A phenylalanine projecting from a short helix is the most distinctive residue of this site on the bacterial cell division protein ZipA. The binder set against it was a helical minibinder of 63 residues. Every structure and outcome described here was computed, and none was measured.

Target sequence: MTTLHFFCGKAGAGKSTVAARLAQADRLVLLSEDVWLSRLYGDELKTFDDYIRLSGKLKSVIGPLTVDLLNAGQSVVLDFQANTRAGRAWFSALLAQTQAEHVLHFLETPDPVCLQRIAKRNIERPEGSHALTEAEFVHISSYFEAPQATEGFNVRVEQDEHDPGELPPTHPGMGS

Starting binder sequence: FEFFFDDDDDDEYLLYLIVKKQAKKKKIKVTDKQFEKLFYWYYVTGNPFFALKFFFNKYGLED

The predicted pose of the binder on its target:
């Protein structure tokens, strides 16, 4: 079944693993926003306003290409950001132009427990530098807009594979 | 500041530490509102390197 795959969640947490599993199918094409932006506009992309403008130009090409691929029976992994409702509206517009299936892969979101650990690590700072409080970190994390049921996406929750159910090795942790 | 980010996927904390280190090096004060902008850019782009690039450009933290 021809399928459009896209992602919502943390940039580094398991997206590459899911994308690699999907791309092992002989019939998937991966289109990655950051690869295309880097290759086309590397030196031009300096500010957030540059990103908004240049991403818009890229989407004006990649959007129709994606629709054409899907309508030709080609499944696509579209590695463009879908972390906000506005960002996901673009994907809805693409899907409205095809009969392809879709999966929105929901990756790990900011974890309040992780934020609390970060706050606790800052308790003894000999430098006197200001550290983010738990409340500041929770507020910052609210900029992420999880998919709502009213948006109508077929959401698949993806599990982080760092913890296979036993104590992780002490060596691949954070540090050293 | 001398630790390496390990496999614990806390991109927000790593972004914070990178900016704090660079701001100290450049003797530039970064406000809480500016950190909020860093993380907003991170979530909207989904790319921590874009967020850092835009932040360093805007607030004079480039080498």
């Amino acid at each position: 079944m021809t399928t459009l795959h896209f992602f919502c969640g943390k940039a580094g947490a398991g997206k590459s693993t899911v994308a690699a599993r999907l791309a092992q199918a002989d019939r998937l094409v991966l289109l990655s926003e950051d690869v295309w932006l880097s290759r086309l506009y590397g030196d031009e992309l300096k500010t957030f306003d540059d990103y908004i403008r240049l991403s818009g130009k890229l989407k004006s090409v990649i959007g129709p290409l994606t629709v054409d691929l899907l309508n030709a029976g080609q499944s696509v992994v579209l590695d463009f950001q879908a972390n906000t409702r506005a960002g996901r509206a673009w994907f809805s517009a693409l899907l409205a132009q095809t009969q392809a299936e879709h999966v929105l892969h929901f990756l790990e979101t900011p974890d309040p427990v992780c934020l609390q650990r970060i706050a606790k690590r800052n308790i003894e700072r000999p430098e006197g530098s200001h550290a983010l409080t738990e409340a500041e970190f929770v507020h910052i994390s609210s900029y992420f807009e999880a998919p709502q049921a009213t948006e109508g996406f077929n959401v698949r929750v993806e599990q982080d594979e760092h913890d296979p159910g036993e104590l992780p090795p002490t060596h691949p942790g954070m540090g050293s | 500041f001398e630790f390496f980010f390990d496999d614990d996927d806390d991109d927000e904390y790593l972004l914070y530490l990178i900016v704090k280190k660079q701001a100290k090096k450049k003797k530039i004060k970064v406000t809480d509102k500016q950190f909020e902008k860093l993380f907003y850019w991170y979530y909207v782009t989904g790319n921590p390197f874009f967020a850092l690039k835009f932040f360093f450009n805007k607030y004079g933290l480039e080498d």

In the starting model, the binder's second and third helices met that phenylalanine, target F48, and its neighbours L45 and Y51. The first helix lay along target R121 and L132, and an acidic loop ahead of it approached the target's arginines. Mutations always refer to the binder. Each candidate was made from, and compared with, the best design up to that point, called the parent.

## Candidate 1

V44L+F50Y gave a predicted loss. In the second helix, L44 lay against target F48 as valine had, and its backbone added a hydrogen bond to target Q81. In the third, Y50 kept target L37, L45 and Y51 but no longer reached D34. Binder E12, Y13 and Y40 also gave up contacts, so the cost could not be placed on either mutation.

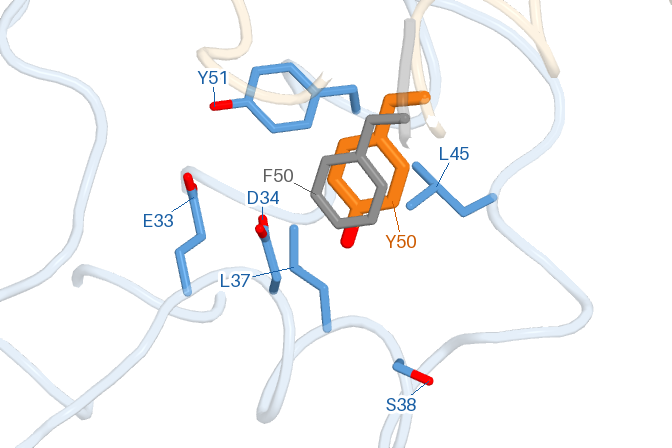
F50Y beside target D34, L37, L45 and Y51, with the old side chain in gray, the new one in orange and target residues in blue. Each close-up shows one of several predicted models, with close polar atoms joined by dashes; the description keeps to bonds found in a majority of the models.

## Candidate 2

V44L+N57R was inferior to the parent by the score. Leucine again found only target F48 to rest on. Binder N57 had just grazed target K46 and T47, whereas arginine lay along K46 and brought two positive charges together. That repulsion may have contributed, as may the separation of binder Y43 from target F144.

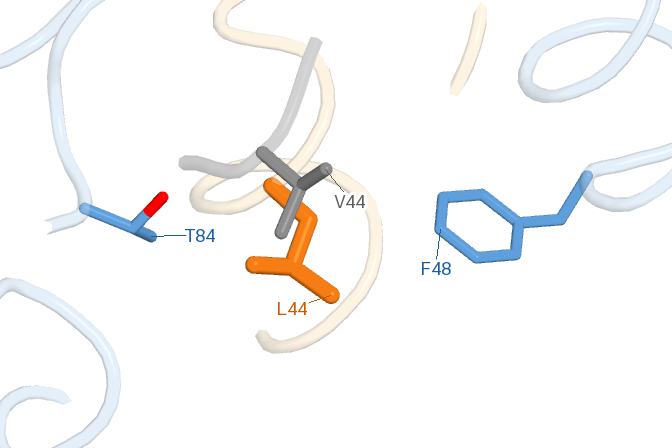
V44L with target F48 and T84.

## Candidate 3

A predicted loss followed from D11W+E12L+Y13L. The loop tryptophan found no lasting partner, while L12 added target I140 to an existing contact with F137. Binder Y13 had touched target I118 and R121 and hydrogen-bonded to N122. Leucine, shorter and without a hydroxyl, retained only R121. The binder also shifted, and the loss of the tyrosine's reach was one plausible cause of the decline.

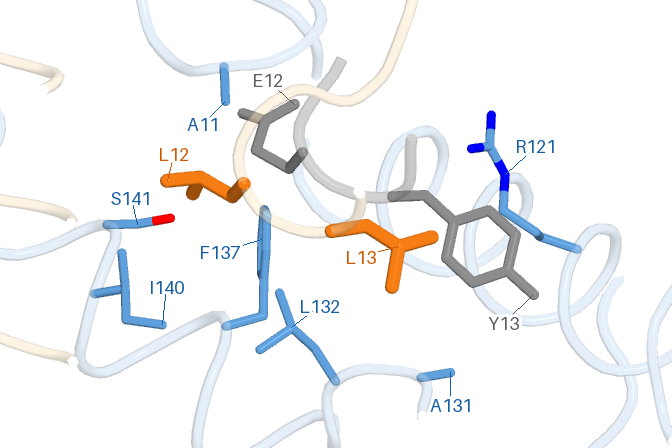
Y13L and E12L with target R121, F137 and I140.

## Candidate 4

D11E+F54I produced a large predicted loss. The complex could not be modelled with confidence, leaving no new contacts to interpret. In the parent, binder D11 only brushed target A11 and G12, but F54 spread across target L45, K46, T47, F48 and Y51. A branched isoleucine would probably cover that surface less well than a flat ring.

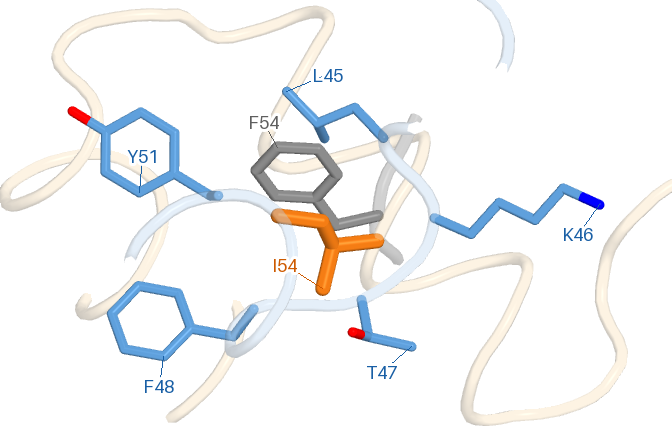
F54I with target L45, K46, T47, F48 and Y51.

## Candidate 5

L14D+W41Y+F50Y brought a predicted gain. Position 14 in the first helix had made no stable contact as leucine, and aspartate there formed a salt bridge with target R121. Y41 preserved the tryptophan's contact with target F48, and Y50 stayed against target L37, L45 and Y51. The new charge pair was the most evident explanation, although it was not tested alone. All three mutations were carried forward.

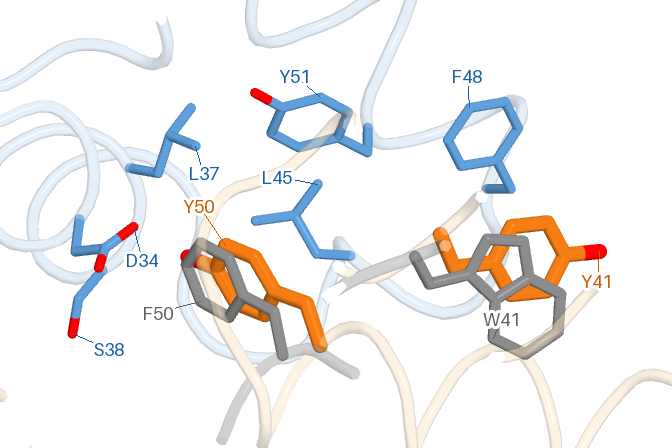
F50Y and W41Y with target L37, L45, F48 and Y51.

## Candidate 6

By the score, D10F+F35R+E36S was superior to the parent. Arginine at 35 formed a salt bridge with target E136, where phenylalanine had made no regular contact. S36 kept a hydrogen bond to target H139 and still touched Y143, while removing a negative charge from the neighbourhood of E136.

F10 gave up the aspartate's salt bridge to target R121 and made a main-chain hydrogen bond with target G12. As the binder shifted, its D11 took over the pairing with R121. Better charge matching may have accounted for the gain, and this candidate became the parent.

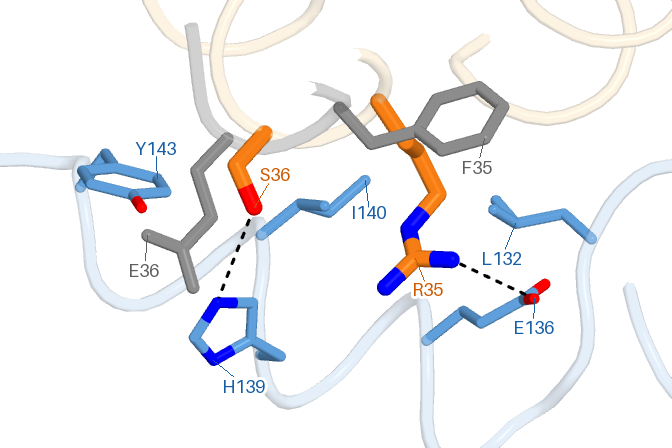
E36S and F35R with target E136, H139 and Y143.

## Candidate 7

K27G+V44L left the score essentially unchanged. Loop position 27 stayed clear of the target with either residue. L44 touched target T84 as well as F48, but the binder's F10 lost its main-chain bond and its L17 left target R125. A slightly longer aliphatic chain at 44 offered no evident advantage, and the parent was retained.

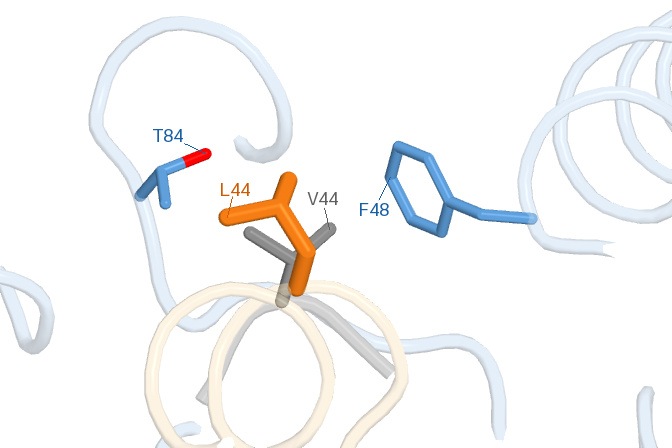
V44L with target F48 and T84.

## Candidate 8

F3M+D8Y+E12K was far inferior by the score. Position 3 engaged the target neither before nor after. Binder D8 had hydrogen-bonded to the backbone of target S16 and T17, a setting suited to a carboxylate, while tyrosine only skimmed target A13. K12 paired with target E108 and stayed near I140, but the binder moved and its Y13 lost the hydrogen bond to target N122. The charge reversal and the bulky loop residue were both possible causes.

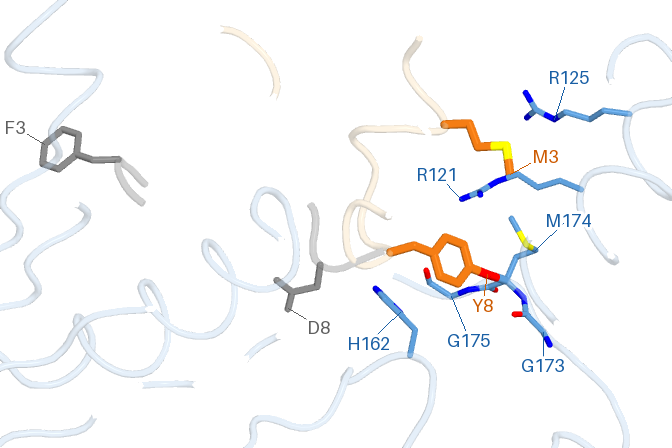
D8Y and F3M with target R121 and R125, the old binder superimposed on the new pose.

## Candidate 9

With F1W+S36R+Y41F, the result was a predicted loss. Tryptophan at the binder's amino terminus lost the contact F1 had made with target L30. R36 preserved the serine's hydrogen bond to target H139 and its contact with Y143, and F41 remained on target F48. Binder K20 drew away from target A131, but these modest changes did not clearly explain the outcome.

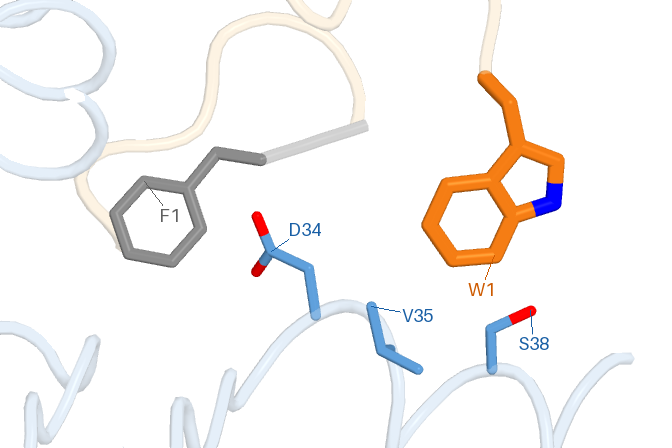
F1W with target D34, V35 and S38, the old binder superimposed on the new pose.

## Candidate 10

F4I+E12K+K53D led to a large predicted loss, and no reliable placement of the binder emerged. In the parent, F4 was unengaged, E12 lay against target I140, and K53 donated a hydrogen bond to the backbone of target L45. Aspartate cannot serve as that donor. E12K had now appeared in two sharply poorer candidates, suggesting that positive charge was unwelcome there, though other mutations accompanied it both times.

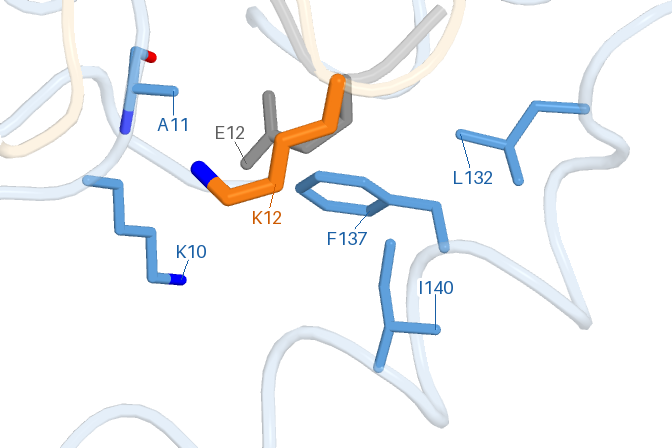
E12K with target K10, F137 and I140, the variant superimposed on the earlier design's pose.

## Candidate 11

The score placed F4D+K20M+Y40F below the parent. Position 4 remained away from the target, and F40 kept target F48 while adding Y143. Binder K20 had hydrogen-bonded to the backbone of target H130 and rested on A131, and methionine did neither. Losing the lysine's amino group may have loosened the first helix, since binder Y13 also left target A131.

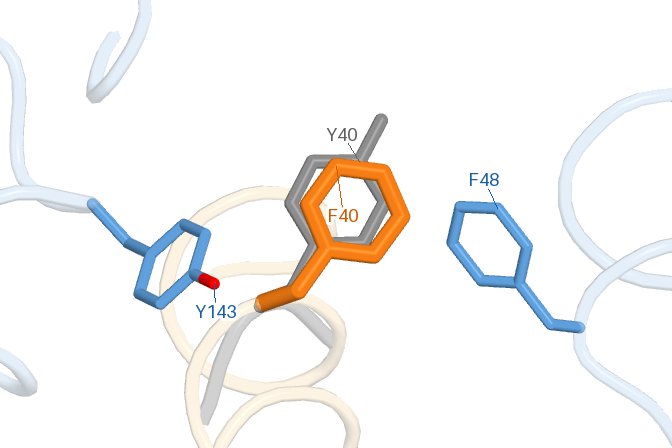
Y40F with target F48 and Y143.

## Candidate 12

R35F+S36E+Y50F, which restored three starting residues, incurred a predicted loss. F35 forfeited the salt bridge with target E136. E36 hydrogen-bonded to both target H139 and Y143, and F50 touched the same residues as tyrosine had. Elsewhere, binder Y13 lost contact with target N122, R125 and A131. The result was consistent with a preference for positive charge near E136, which the glutamate's extra hydrogen bond apparently did not offset.

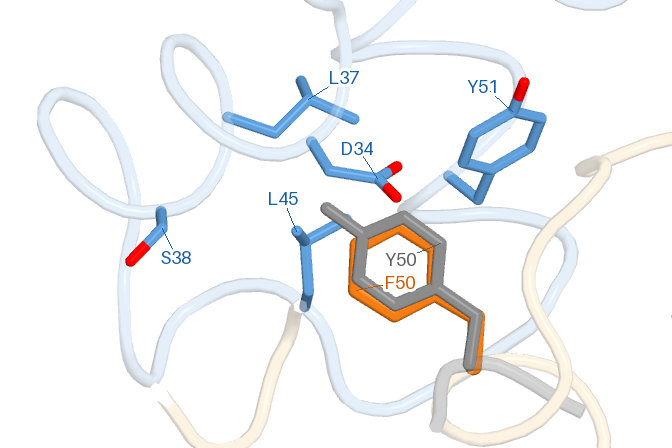
Y50F with target L37, L45 and Y51.

## Candidate 13

D8S+V44Y proved superior by the score. Valine at 44 had touched only target F48, whereas tyrosine reached F48, Y51, I52, Q81 and T84. Its ring and hydroxyl suited a recess lined by both nonpolar and polar side chains.

S8 abandoned the aspartate's hydrogen bonds to target S16 and T17, so these were evidently dispensable in this setting. Binder E12 gained a salt bridge with target K10. Filling the recess was the likeliest source of the gain, and both mutations passed into the new parent.

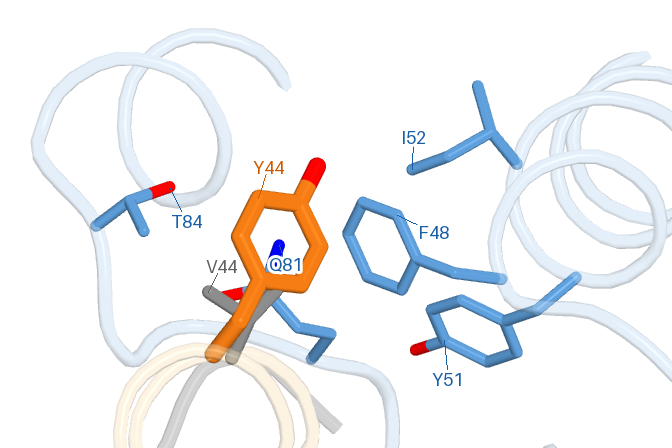
V44Y with target F48, Y51, I52, Q81 and T84.

## Candidate 14

For D7A+L17D+F54I, the predicted loss was large. The binder's position was too uncertain for contacts to be assigned. In the parent, D7 was marginal to the interface, L17 rested on target A131, and F54 covered the stretch from target L45 to Y51. Isoleucine at 54 had accompanied the same breakdown in candidate 4, although placing a charge against A131 could also have mattered.

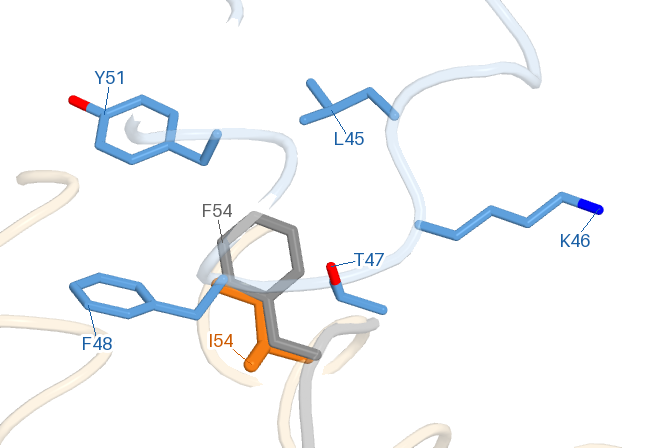
F54I with target L45, F48 and Y51, the variant superimposed on the earlier design's pose.

## Candidate 15

F3D+Y42K+Y43N scored as inferior to the parent. D3 came only into faint contact with target L30 and V35. In the second helix, K42 exchanged the tyrosine's contacts with target K10 and A11 for a hydrogen bond to the K10 backbone. N43 kept the main-chain bond to target N83, still touched Y143 and F144, and bonded to the Y143 backbone, but no longer reached K10, I140 or S141. The binder shifted, and the added polar bonds seemed a poor substitute for two aromatic rings.

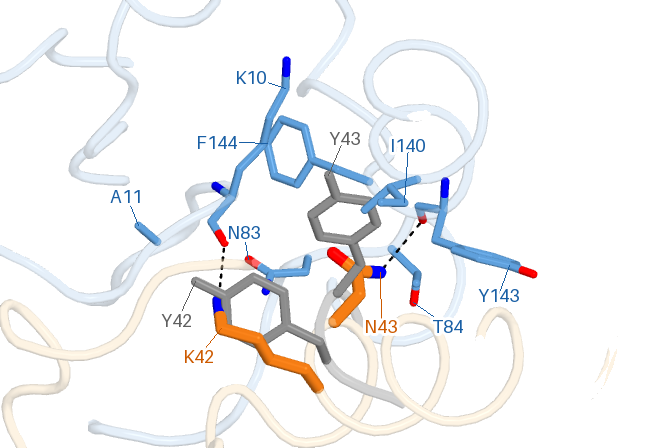
Y43N and Y42K with target K10, A11, N83, I140, Y143 and F144.

## Candidate 16

A large predicted loss came with F1A+K53N+F54W. The model gave no dependable binding arrangement. F1 had been free of the target in this parent, while K53 and F54 both held the segment around target L45. Asparagine may have been too short to reach that backbone, and tryptophan too large for the space, so aromatic character alone was no guarantee at 54.

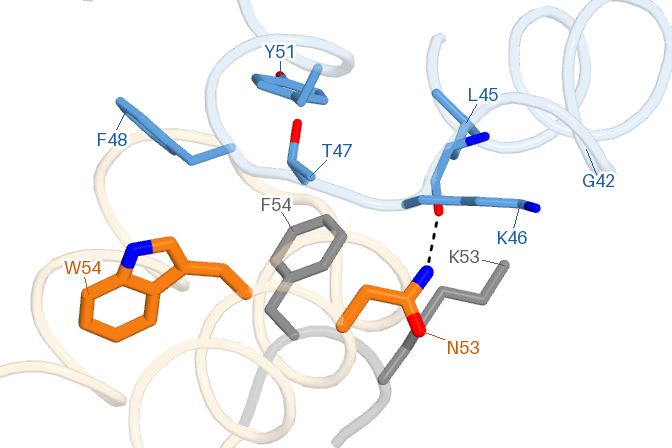
F54W and K53N with target L45, K46, F48 and Y51.

## Candidate 17

Y44V+Y50F fell far below the parent by the score. Valine retained target F48 but lost Y51, I52, Q81 and T84. F50 kept all of the tyrosine's partners and added target L37, which pointed to the emptied recess at 44 as the main cost. Binder E12 and L17 also lost contacts. The reversal supported the reading of candidate 13, without fully separating the two mutations.

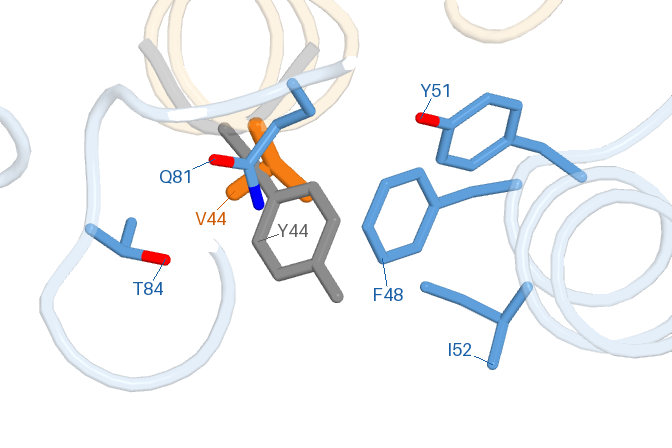
Y44V with target F48, Y51, I52, Q81 and T84.

## Candidate 18

E12N+S36A+F54L resulted in a large predicted loss, with no trustworthy model of the complex. Asparagine removed the charge that had paired binder E12 with target K10, and alanine removed the hydroxyl that had bonded S36 to target Y143. Leucine replaced the ring beside target F48 and Y51. Every candidate lacking F54 had lost a well-defined pose, whatever its other mutations.

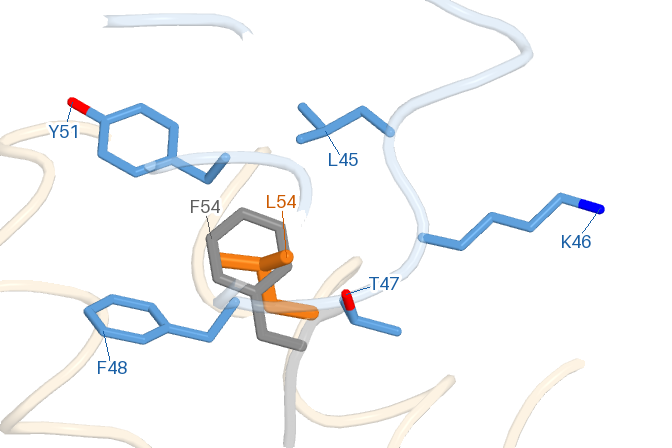
F54L with target L45, K46, T47, F48 and Y51.

## Candidate 19

F1V+K20S+Y44I registered a predicted loss. Position 1 stayed out of contact, and S20 lost the lysine's hold on target H130 and A131. Isoleucine at 44, like valine, reached only target F48. The binder shifted, and although its Y16 made new backbone hydrogen bonds to target H130 and A131, these apparently did not compensate.

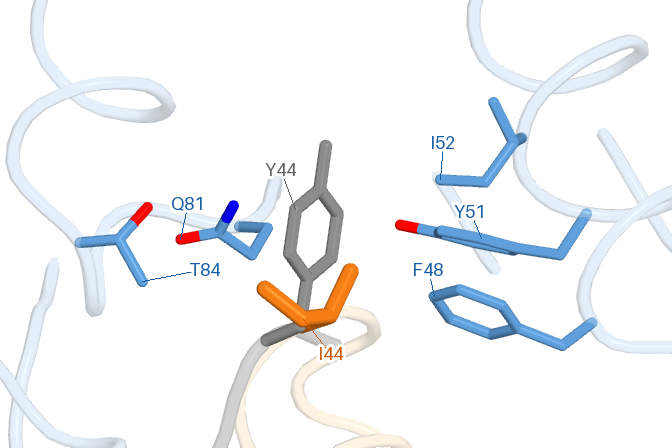
Y44I with target F48, Y51, I52, Q81 and T84.

## What the predictions favor

Candidate 13 was the best design overall. It carried D8S+D10F+L14D+F35R+E36S+W41Y+V44Y+F50Y, was far superior to the starting binder by the score, and had a confidently modelled interface.

Final binder sequence: FEFFFDDSDFDEYDLYLIVKKQAKKKKIKVTDKQRSKLFYYYYYTGNPFYALKFFFNKYGLED

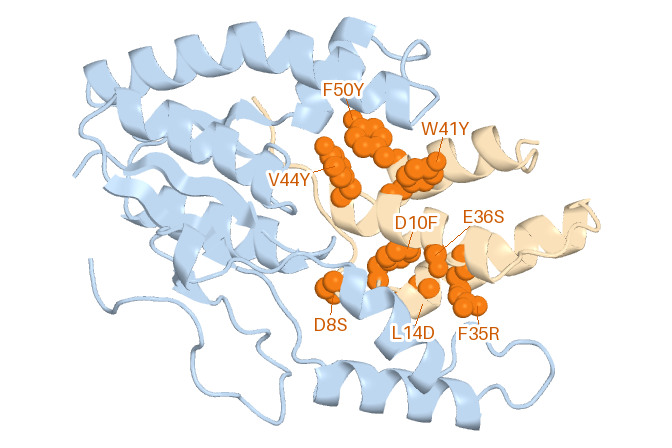
The final complex, with the target in pale blue, the binder in pale orange and side chains that differ from the start as orange spheres.

Because mutations were always made in groups, the preferences at single positions remained inferences. The predictions favored an aromatic cluster around target F48 and Y51. Its best-supported members were phenylalanine at binder position 54 and tyrosine at 44, which filled the recess extending to target Q81 and T84. Aromatic residues at 40, 41 and 50 completed the cluster, with less evidence for any particular ring. Binder Y42 and Y43 extended the interface toward target K10, I140 and F144, and Y13 lay against target I118, R121 and L132.

Around these rings, the predictions favored complementary charges: acidic binder residues at 11 and 14 for target R121, glutamate at 12 for target K10, and arginine at 35 for target E136, with a small serine beside it at 36. Lysines at binder positions 20 and 53 supplied long hydrogen-bond donors to the target backbone at H130 and L45.

The changes to avoid, on these predictions, were any replacement of binder F54, a small aliphatic residue at 44, and the exchange of Y13, Y42 or Y43 for non-aromatic side chains. Removing either of those lysines, or placing positive charge at binder position 12 or next to target K46, was likewise associated with predicted losses.